A nanobody against the PH domain of Dictyostelium discoideum rcdII

Target, the PH domain of rcdII: KIVKEGWLKRKSISSSNQETLEKRYYEISTDGEMREYFDETKQIPTSQYINLDTCFQIDIVTDNPNHPGYSDIKLYIKTNSISPVEIITFSTSSNDCNDWKDTISSLMP

Starting binder, a nanobody (VHH): EVQLVESGGGLVQTGDSLRLSCAASGSTSTFSAMAWFRQAPGKQRELVARVFSLGVTNYADFAKVRFTISRDTAKQTVYLQMSSLRPEDTAVYYCAVWLGGNRYWGQGTQVTVSS

Predicted complex (target, then binder):
Amino acid sequence: KIVKEGWLKRKSISSSNQETLEKRYYEISTDGEMREYFDETKQIPTSQYINLDTCFQIDIVTDNPNHPGYSDIKLYIKTNSISPVEIITFSTSSNDCNDWKDTISSLMP
Amino acid sequence: EVQLVESGGGLVQTGDSLRLSCAASGSTSTFSAMAWFRQAPGKQRELVARVFSLGVTNYADFAKVRFTISRDTAKQTVYLQMSSLRPEDTAVYYCAVWLGGNRYWGQGTQVTVSS
């Protein structure tokens, strides 16, 4: 069952150390799966899949000075004891970020 | 600011039922999620059940059959109905709620199930 869905901007760092943002549609299910789609029809999933059971920390950077009116959501992921920590960063309006954080953190171990 | 008060714990016998309550104060906003966790002596705290703002629920495997979570939004209260209690259910039960980007915990209520 889906507990939250909507648009988020996924942050990436290019080889030149520049931040890029791509708008994607996400859905979060009761079993802790967070899936990414190219748009709200959910017809074409991307390769991105996040199991929130592997997320051990979530941080908000409120009112990011580089992106006024937006806040960053950082997920810290470790899939097993030998894998490196992966950090996945989203950007969304500061008005929306708390609802995303609440939903995600309620599904983390 | 948000404060949680658990109640309904106690000493019961195997096979008994208990209903735990957790009343939230300090906000009139709808919580994004409310949950019960438990921690037995010497164990890590574990999820029992969650309920989301629109009523969708999620349960730990051990709780799926015997426990029911519900919420009363008007009273800002979450409940855990526990049936067919067993000695292994002995634990401190904690309420948790999520609002405004924050998680709030209650102080816990002891449930002890004797044989």

Residues are numbered sequentially along each chain, not by an antibody scheme. The site on the target combines a helical stretch from Asn98 to Leu107 with nearby Lys1, Ile2, Val3 and Thr30. Every structure and binding outcome described here is computed rather than measured.

In the starting design, the binder's CDR3 lays Trp98 against the helix, while the backbone of Gly100, Gly101 and Asn102 hydrogen-bonds to target Asp102, as does Ser32 of CDR1. From CDR2, Arg50 reaches target Ser106 and Leu107, Phe52 rests on target Val3 and Leu107, and Val56 meets target Lys1 and Val3. Each variant is made from, and compared with, the current lead, which at first is this design.

1. Trp98Gly, in CDR3, ranks lower than the starting design. The tryptophan covers target Asp102, Ser105 and Ser106 and hydrogen-bonds to Ser105, whereas the glycine variant has no reliably predicted placement. Removing the indole takes away a broad surface and a hydrogen-bond donor, and probably loosens the loop as well.

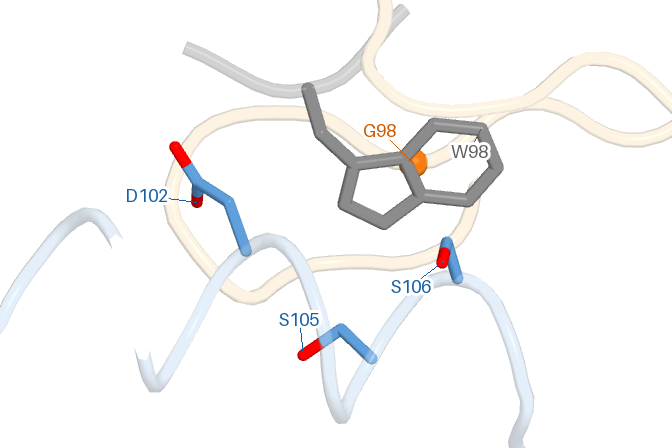
Trp98Gly beside target Asp102, Ser105 and Ser106, with the old side chain in gray, the new residue in orange and the target's residues in blue. Only one of the repeated predictions is pictured each time, with dashes for its possible hydrogen bonds; the discussion ignores those that don't recur across predictions.

2. With Ser32Tyr + Arg50Lys, in CDR1 and CDR2, computed binding goes down. In the current lead, the serine hydrogen-bonds to target Asp102, and the arginine bonds to the backbone of target Ser106 while leaning on Leu107. The variant's position is too uncertain to assign contacts. Tyrosine may crowd the aspartate and lysine may lack reach, but this pair cannot separate the two effects.

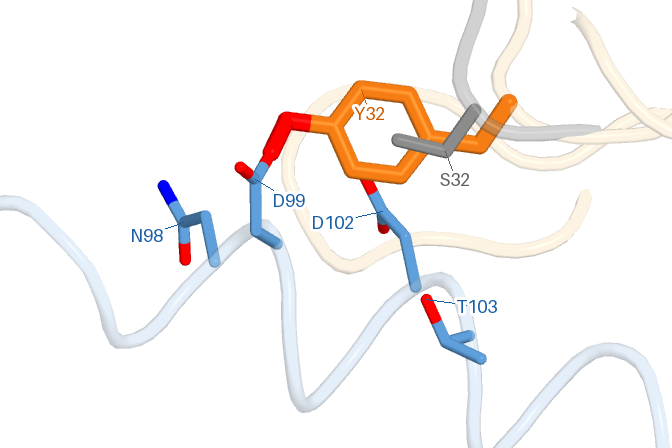
Ser32Tyr with target Asn98, Asp99, Asp102 and Thr103.

3. Phe52Leu + Leu99Ile, in CDR2 and CDR3, scores below the current lead. Beforehand, the phenyl ring lies against target Val3 and Leu107, while binder Leu99 only grazes target Asp102. Afterwards, the model finds no dependable arrangement of the complex. Both substitutions keep hydrophobic character, which suggests that shape matters at one or both positions.

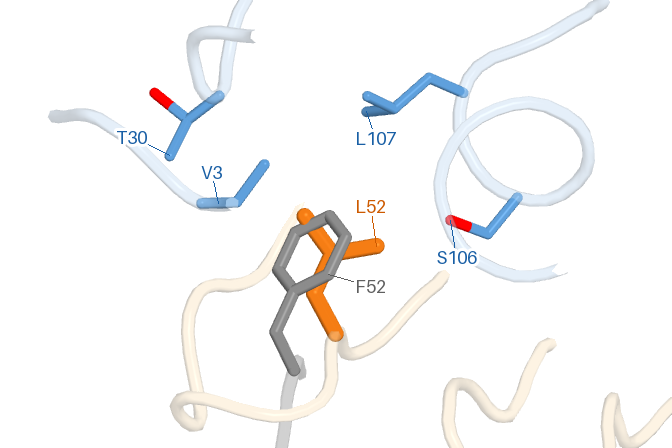
Phe52Leu among target Val3, Thr30, Ser106 and Leu107.

4. The modelled interaction gets weaker with Phe52Leu + Gly100Glu. Besides replacing the ring on target Val3 and Leu107, this alters a CDR3 glycine whose backbone bonds to target Asn98 and Asp102. No trustworthy binding geometry emerges. A glutamate could be repelled by the aspartate or strain the loop, although its effect is confounded with that of the leucine.

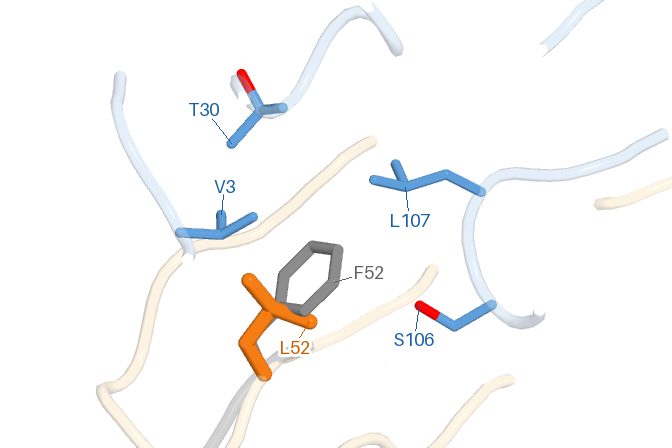
Phe52Leu, with the variant laid onto the earlier design's pose, near target Val3, Thr30, Ser106 and Leu107.

5. Phe52Leu alone ranks lower, so the starting design remains the current lead. The ring's packing on target Val3 and Leu107 again gives way to an ill-defined complex. A smaller, branched side chain presumably spans these residues less well than a flat ring. This substitution could account for both preceding losses, which therefore say little about Leu99Ile or Gly100Glu.

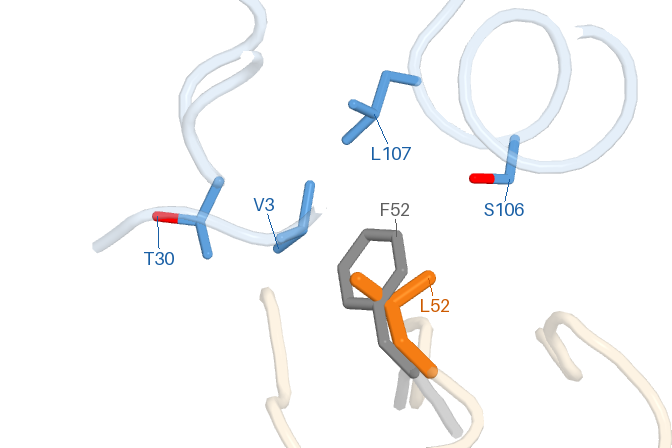
Phe52Leu facing target Val3, Thr30, Ser106 and Leu107.

6. Ser32Thr, in CDR1, scores above the starting design and becomes the current lead. Threonine touches and hydrogen-bonds to target Asp102 just as serine does, so the contacts do not explain the gain. One possibility is that the added methyl group restricts rotation and holds the hydroxyl toward its partner.

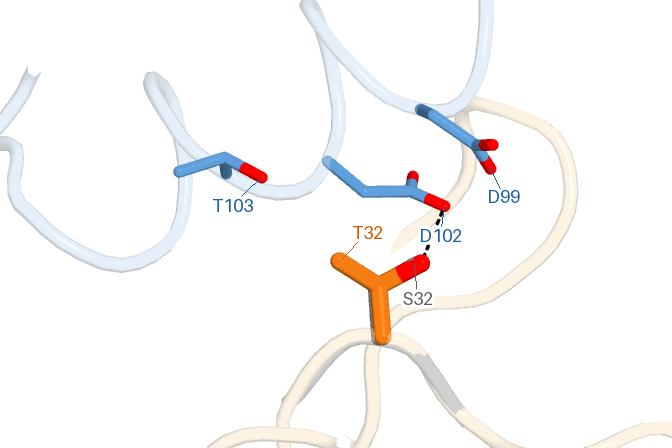
Ser32Thr next to target Asp99, Asp102 and Thr103.

7. Computed binding goes up with Leu54Asn, in CDR2, which is carried forward alongside Thr32. The leucine has no consistent contact with the target, while the asparagine just brushes target Ile2 and Val3. So faint a contact is a thin explanation. A polar amide may simply suit this edge of the interface better than an unpartnered hydrophobic group.

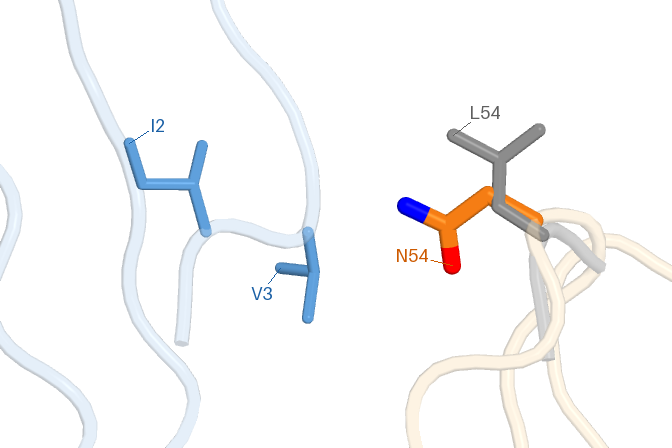
Leu54Asn alongside target Ile2 and Val3.

8. Phe52Arg makes the nanobody far less likely to bind, by the model. Where phenylalanine sits on target Val3 and Leu107, the arginine variant cannot be placed with any assurance. A charged guanidinium group is costly to remove from water, and these hydrocarbon side chains would offer it little compensation.

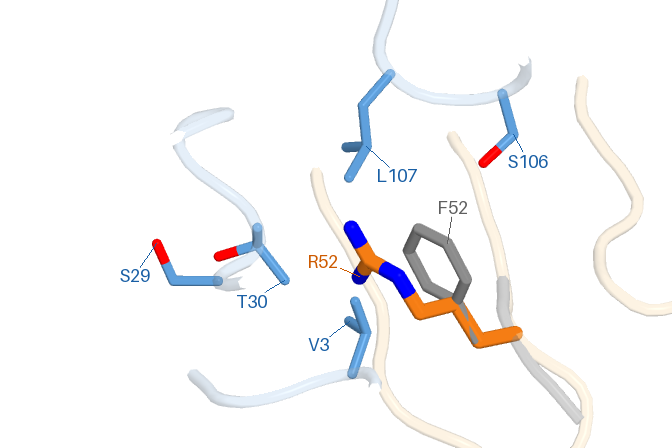
Phe52Arg, with the variant superimposed on the earlier design's pose, near target Val3, Ser29, Thr30, Ser106 and Leu107.

9. Gly101Tyr, in CDR3, ranks far lower than the current lead. The glycine's backbone hydrogen-bonds to target Lys101 and Asp102, and with tyrosine the prediction settles on no clear complex. Glycine permits close approach and backbone angles that other residues disfavor, so a bulky ring probably collides with the target or reshapes the loop.

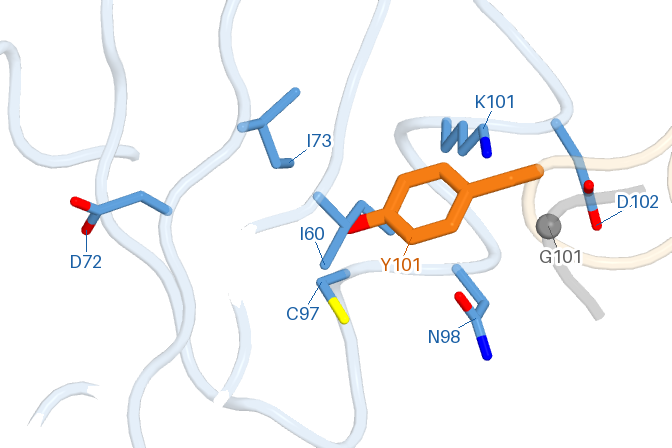
Gly101Tyr, with the variant laid onto the earlier design's pose, amid target residues including Asn98, Lys101 and Asp102.

10. Arg50Lys, now on its own, weakens the modelled interaction. Lysine preserves the positive charge and the hydrogen bond to the backbone of target Ser106, but gives up the packing against target Leu107. Arginine thus seems to contribute through its length and flat end group as well as its ability to donate a hydrogen bond.

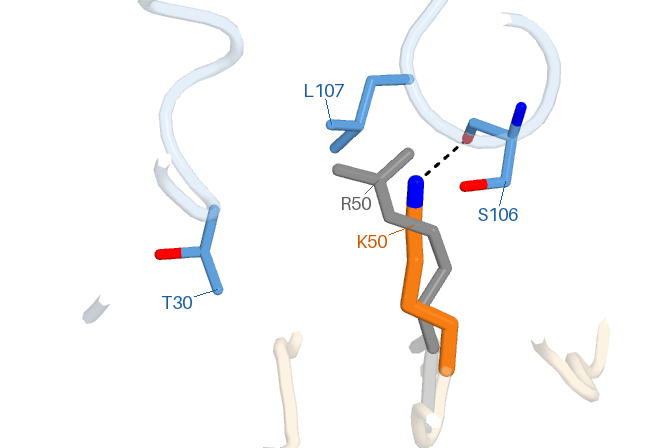
Arg50Lys with target Thr30, Ser106 and Leu107.

11. Phe52Tyr ranks about level with the current lead and is not adopted. The ring still meets target Val3, but trades Leu107 for packing and a hydrogen bond with target Ser106. Binder Arg50 also loses its contact with that leucine. The new polar interaction appears to offset the lost nonpolar ones, illustrating that an added hydrogen bond need not bring a net gain.

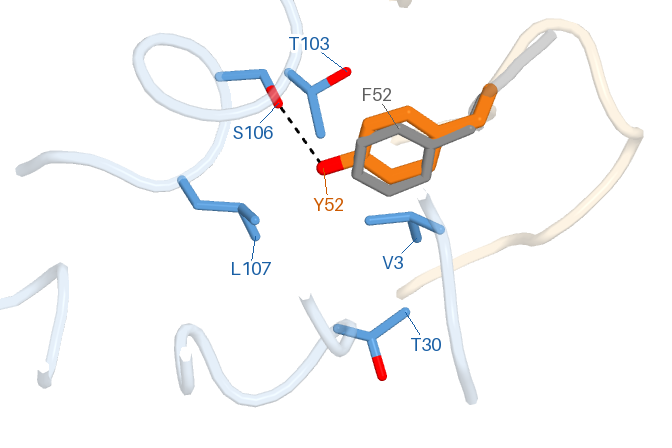
Phe52Tyr surrounded by target Val3, Thr30, Thr103, Ser106 and Leu107.

12. Computed binding goes down sharply with Trp98Thr. The indole's contacts with target Asp102, Ser105 and Ser106 give way to a complex too uncertain to interpret. Threonine can hydrogen-bond, but is probably much too short to cover the same length of helix. Together with the glycine variant, this points to a need for a large surface here.

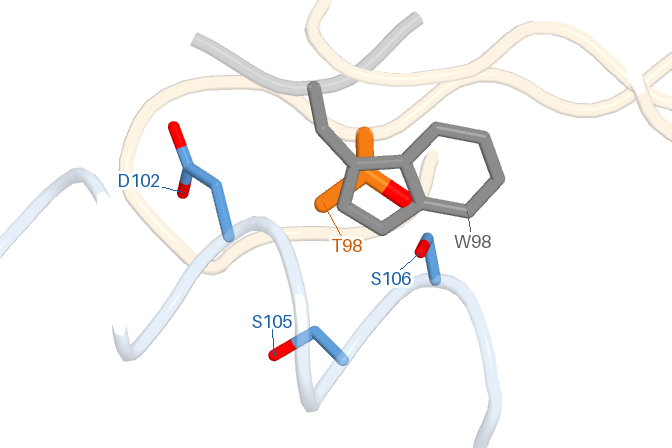
Trp98Thr opposite target Asp102, Ser105 and Ser106.

13. Phe52Trp + Trp98Ser scores far below the current lead. The new Trp52 keeps target Val3 and Leu107 and adds Thr103 and Ser106. Binder Ser98 touches target Asp102 and hydrogen-bonds to Ser106, but lacks the indole's bond to Ser105 and its packing on both serines. Elsewhere, binder Arg50 shifts its packing from target Leu107 to Ser106, and binder Arg103 gains a bond to the backbone of target Ser105. Losing Trp98 is the likeliest cause, given the earlier variants, though Trp52 is not tested alone. Newly formed contacts evidently need not repay those surrendered.

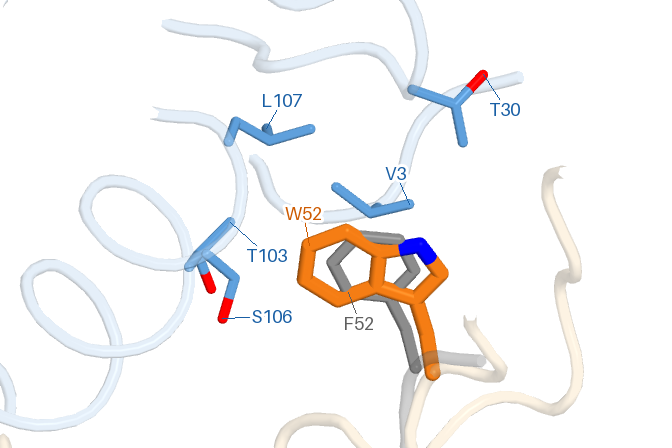
Phe52Trp with target Val3, Thr30, Thr103, Ser106 and Leu107.

14. Met34Glu, in CDR1, leaves computed binding essentially unchanged, and methionine stays. Neither side chain engages the target consistently, and an added contact between binder Arg50 and target Ser106 brings no evident benefit. This position usually points into a nanobody's core, so the result should not be read as showing that the fold tolerates a charge there.

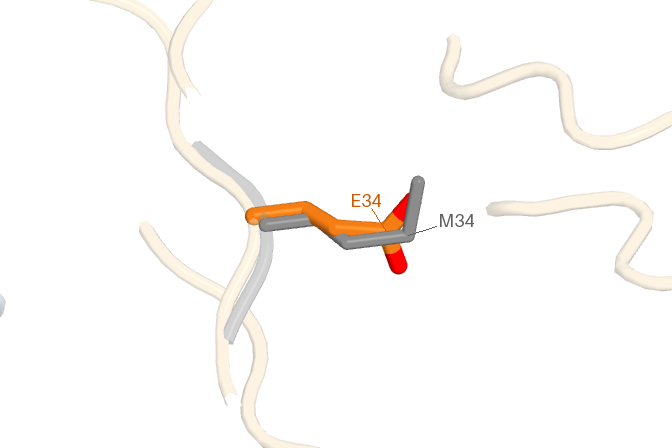
Met34Glu, with no target residue close enough to be drawn.

15. With Ala33Val + Leu99Ile, in CDR1 and CDR3, the modelled interaction gets stronger, and both substitutions enter the current lead. Alanine only skims target Ser106, whereas valine packs against it. Isoleucine, like leucine, makes marginal contact with target Asp102, and binder Gly100 loses its backbone bond to target Asn98. Better filling of the space beside the serine is a plausible reason for the gain, but no variant isolates either substitution.

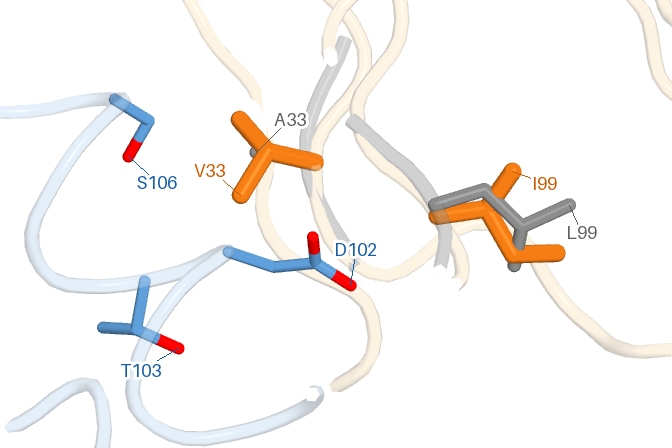
Ala33Val + Leu99Ile near target Asp102, Thr103 and Ser106.

16. Arg50Lys, made in the updated lead, ranks lower. As before, lysine holds the bond to the backbone of target Ser106 and loses Leu107, and this time binder Trp98 also ceases to pack against target Ser105. The same outcome in two backgrounds supports the inference that charge and a hydrogen bond do not replace arginine's packing.

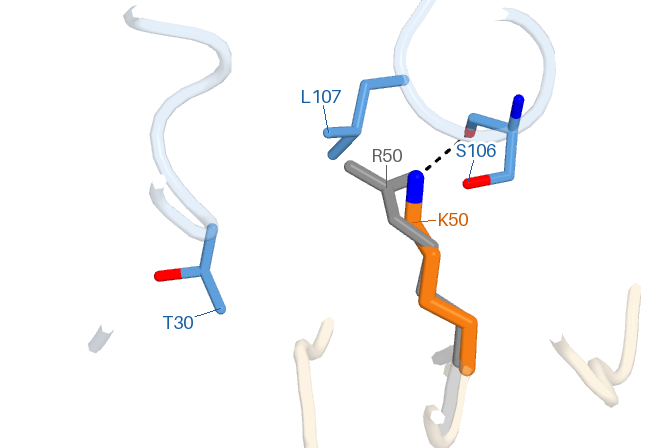
Arg50Lys beside target Thr30, Ser106 and Leu107.

17. Phe52Gln leaves the design far less likely to bind, by the model. Glutamine retains contact with target Val3 but not Leu107, and binder Arg50 loses its bond to the backbone of target Ser106. A flexible polar side chain seems a poor substitute for the ring, which may also help keep the nearby arginine in position.

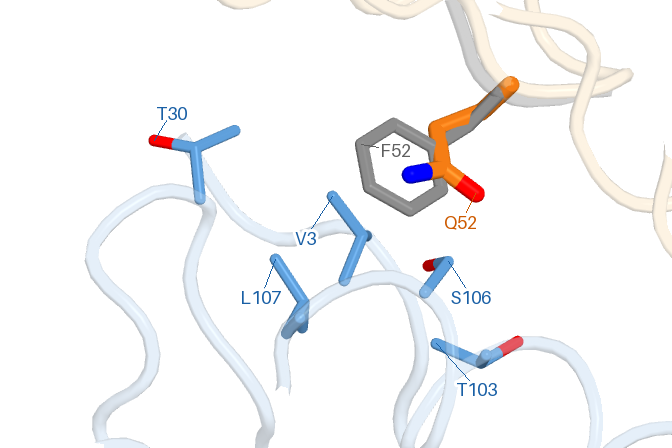
Phe52Gln among target Val3, Thr30, Thr103, Ser106 and Leu107.

The best design overall is variant 15, which carries Ser32Thr + Ala33Val + Leu54Asn + Leu99Ile. It ranks far higher than the starting design, and its interface is predicted with confidence.

Final binder: EVQLVESGGGLVQTGDSLRLSCAASGSTSTFTVMAWFRQAPGKQRELVARVFSNGVTNYADFAKVRFTISRDTAKQTVYLQMSSLRPEDTAVYYCAVWIGGNRYWGQGTQVTVSS

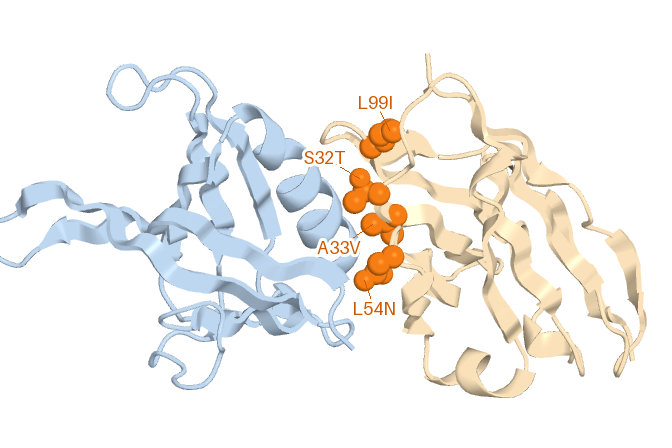
The whole final complex, with the target in pale blue, the binder in pale orange and the side chains that differ from the start as orange spheres.

Along the target's helix, the predictions favor a broad side chain paired with a closely approaching backbone. Binder Trp98 covers target Asp102, Ser105 and Ser106 and hydrogen-bonds to Ser105, while the backbone of binder residues 100 to 102 bonds to target Asp102. Glycine is favored at binder position 101 and is the prudent choice at 100, where the evidence is confounded. Binder position 32 meets the same aspartate with a small hydroxyl-bearing side chain, threonine ranking above serine.

At the nonpolar patch formed by target Val3 and Leu107, the predictions favor an aromatic ring at binder position 52, with phenylalanine and tyrosine about equal, and arginine at 50. In the final model, binder Val56 packs against target Lys1 and Val3, the backbone of binder Thr57 bonds to target Lys1, and binder Asn58 rests on target Thr30, though none of these positions is varied.

The predicted gains come from modest changes around these anchors: threonine at binder position 32, asparagine at 54, and valine at 33 together with isoleucine at 99. The changes to avoid, by the model, are a small residue at 98, a bulky one at 101, lysine at 50, and leucine, glutamine or arginine in place of the ring at 52.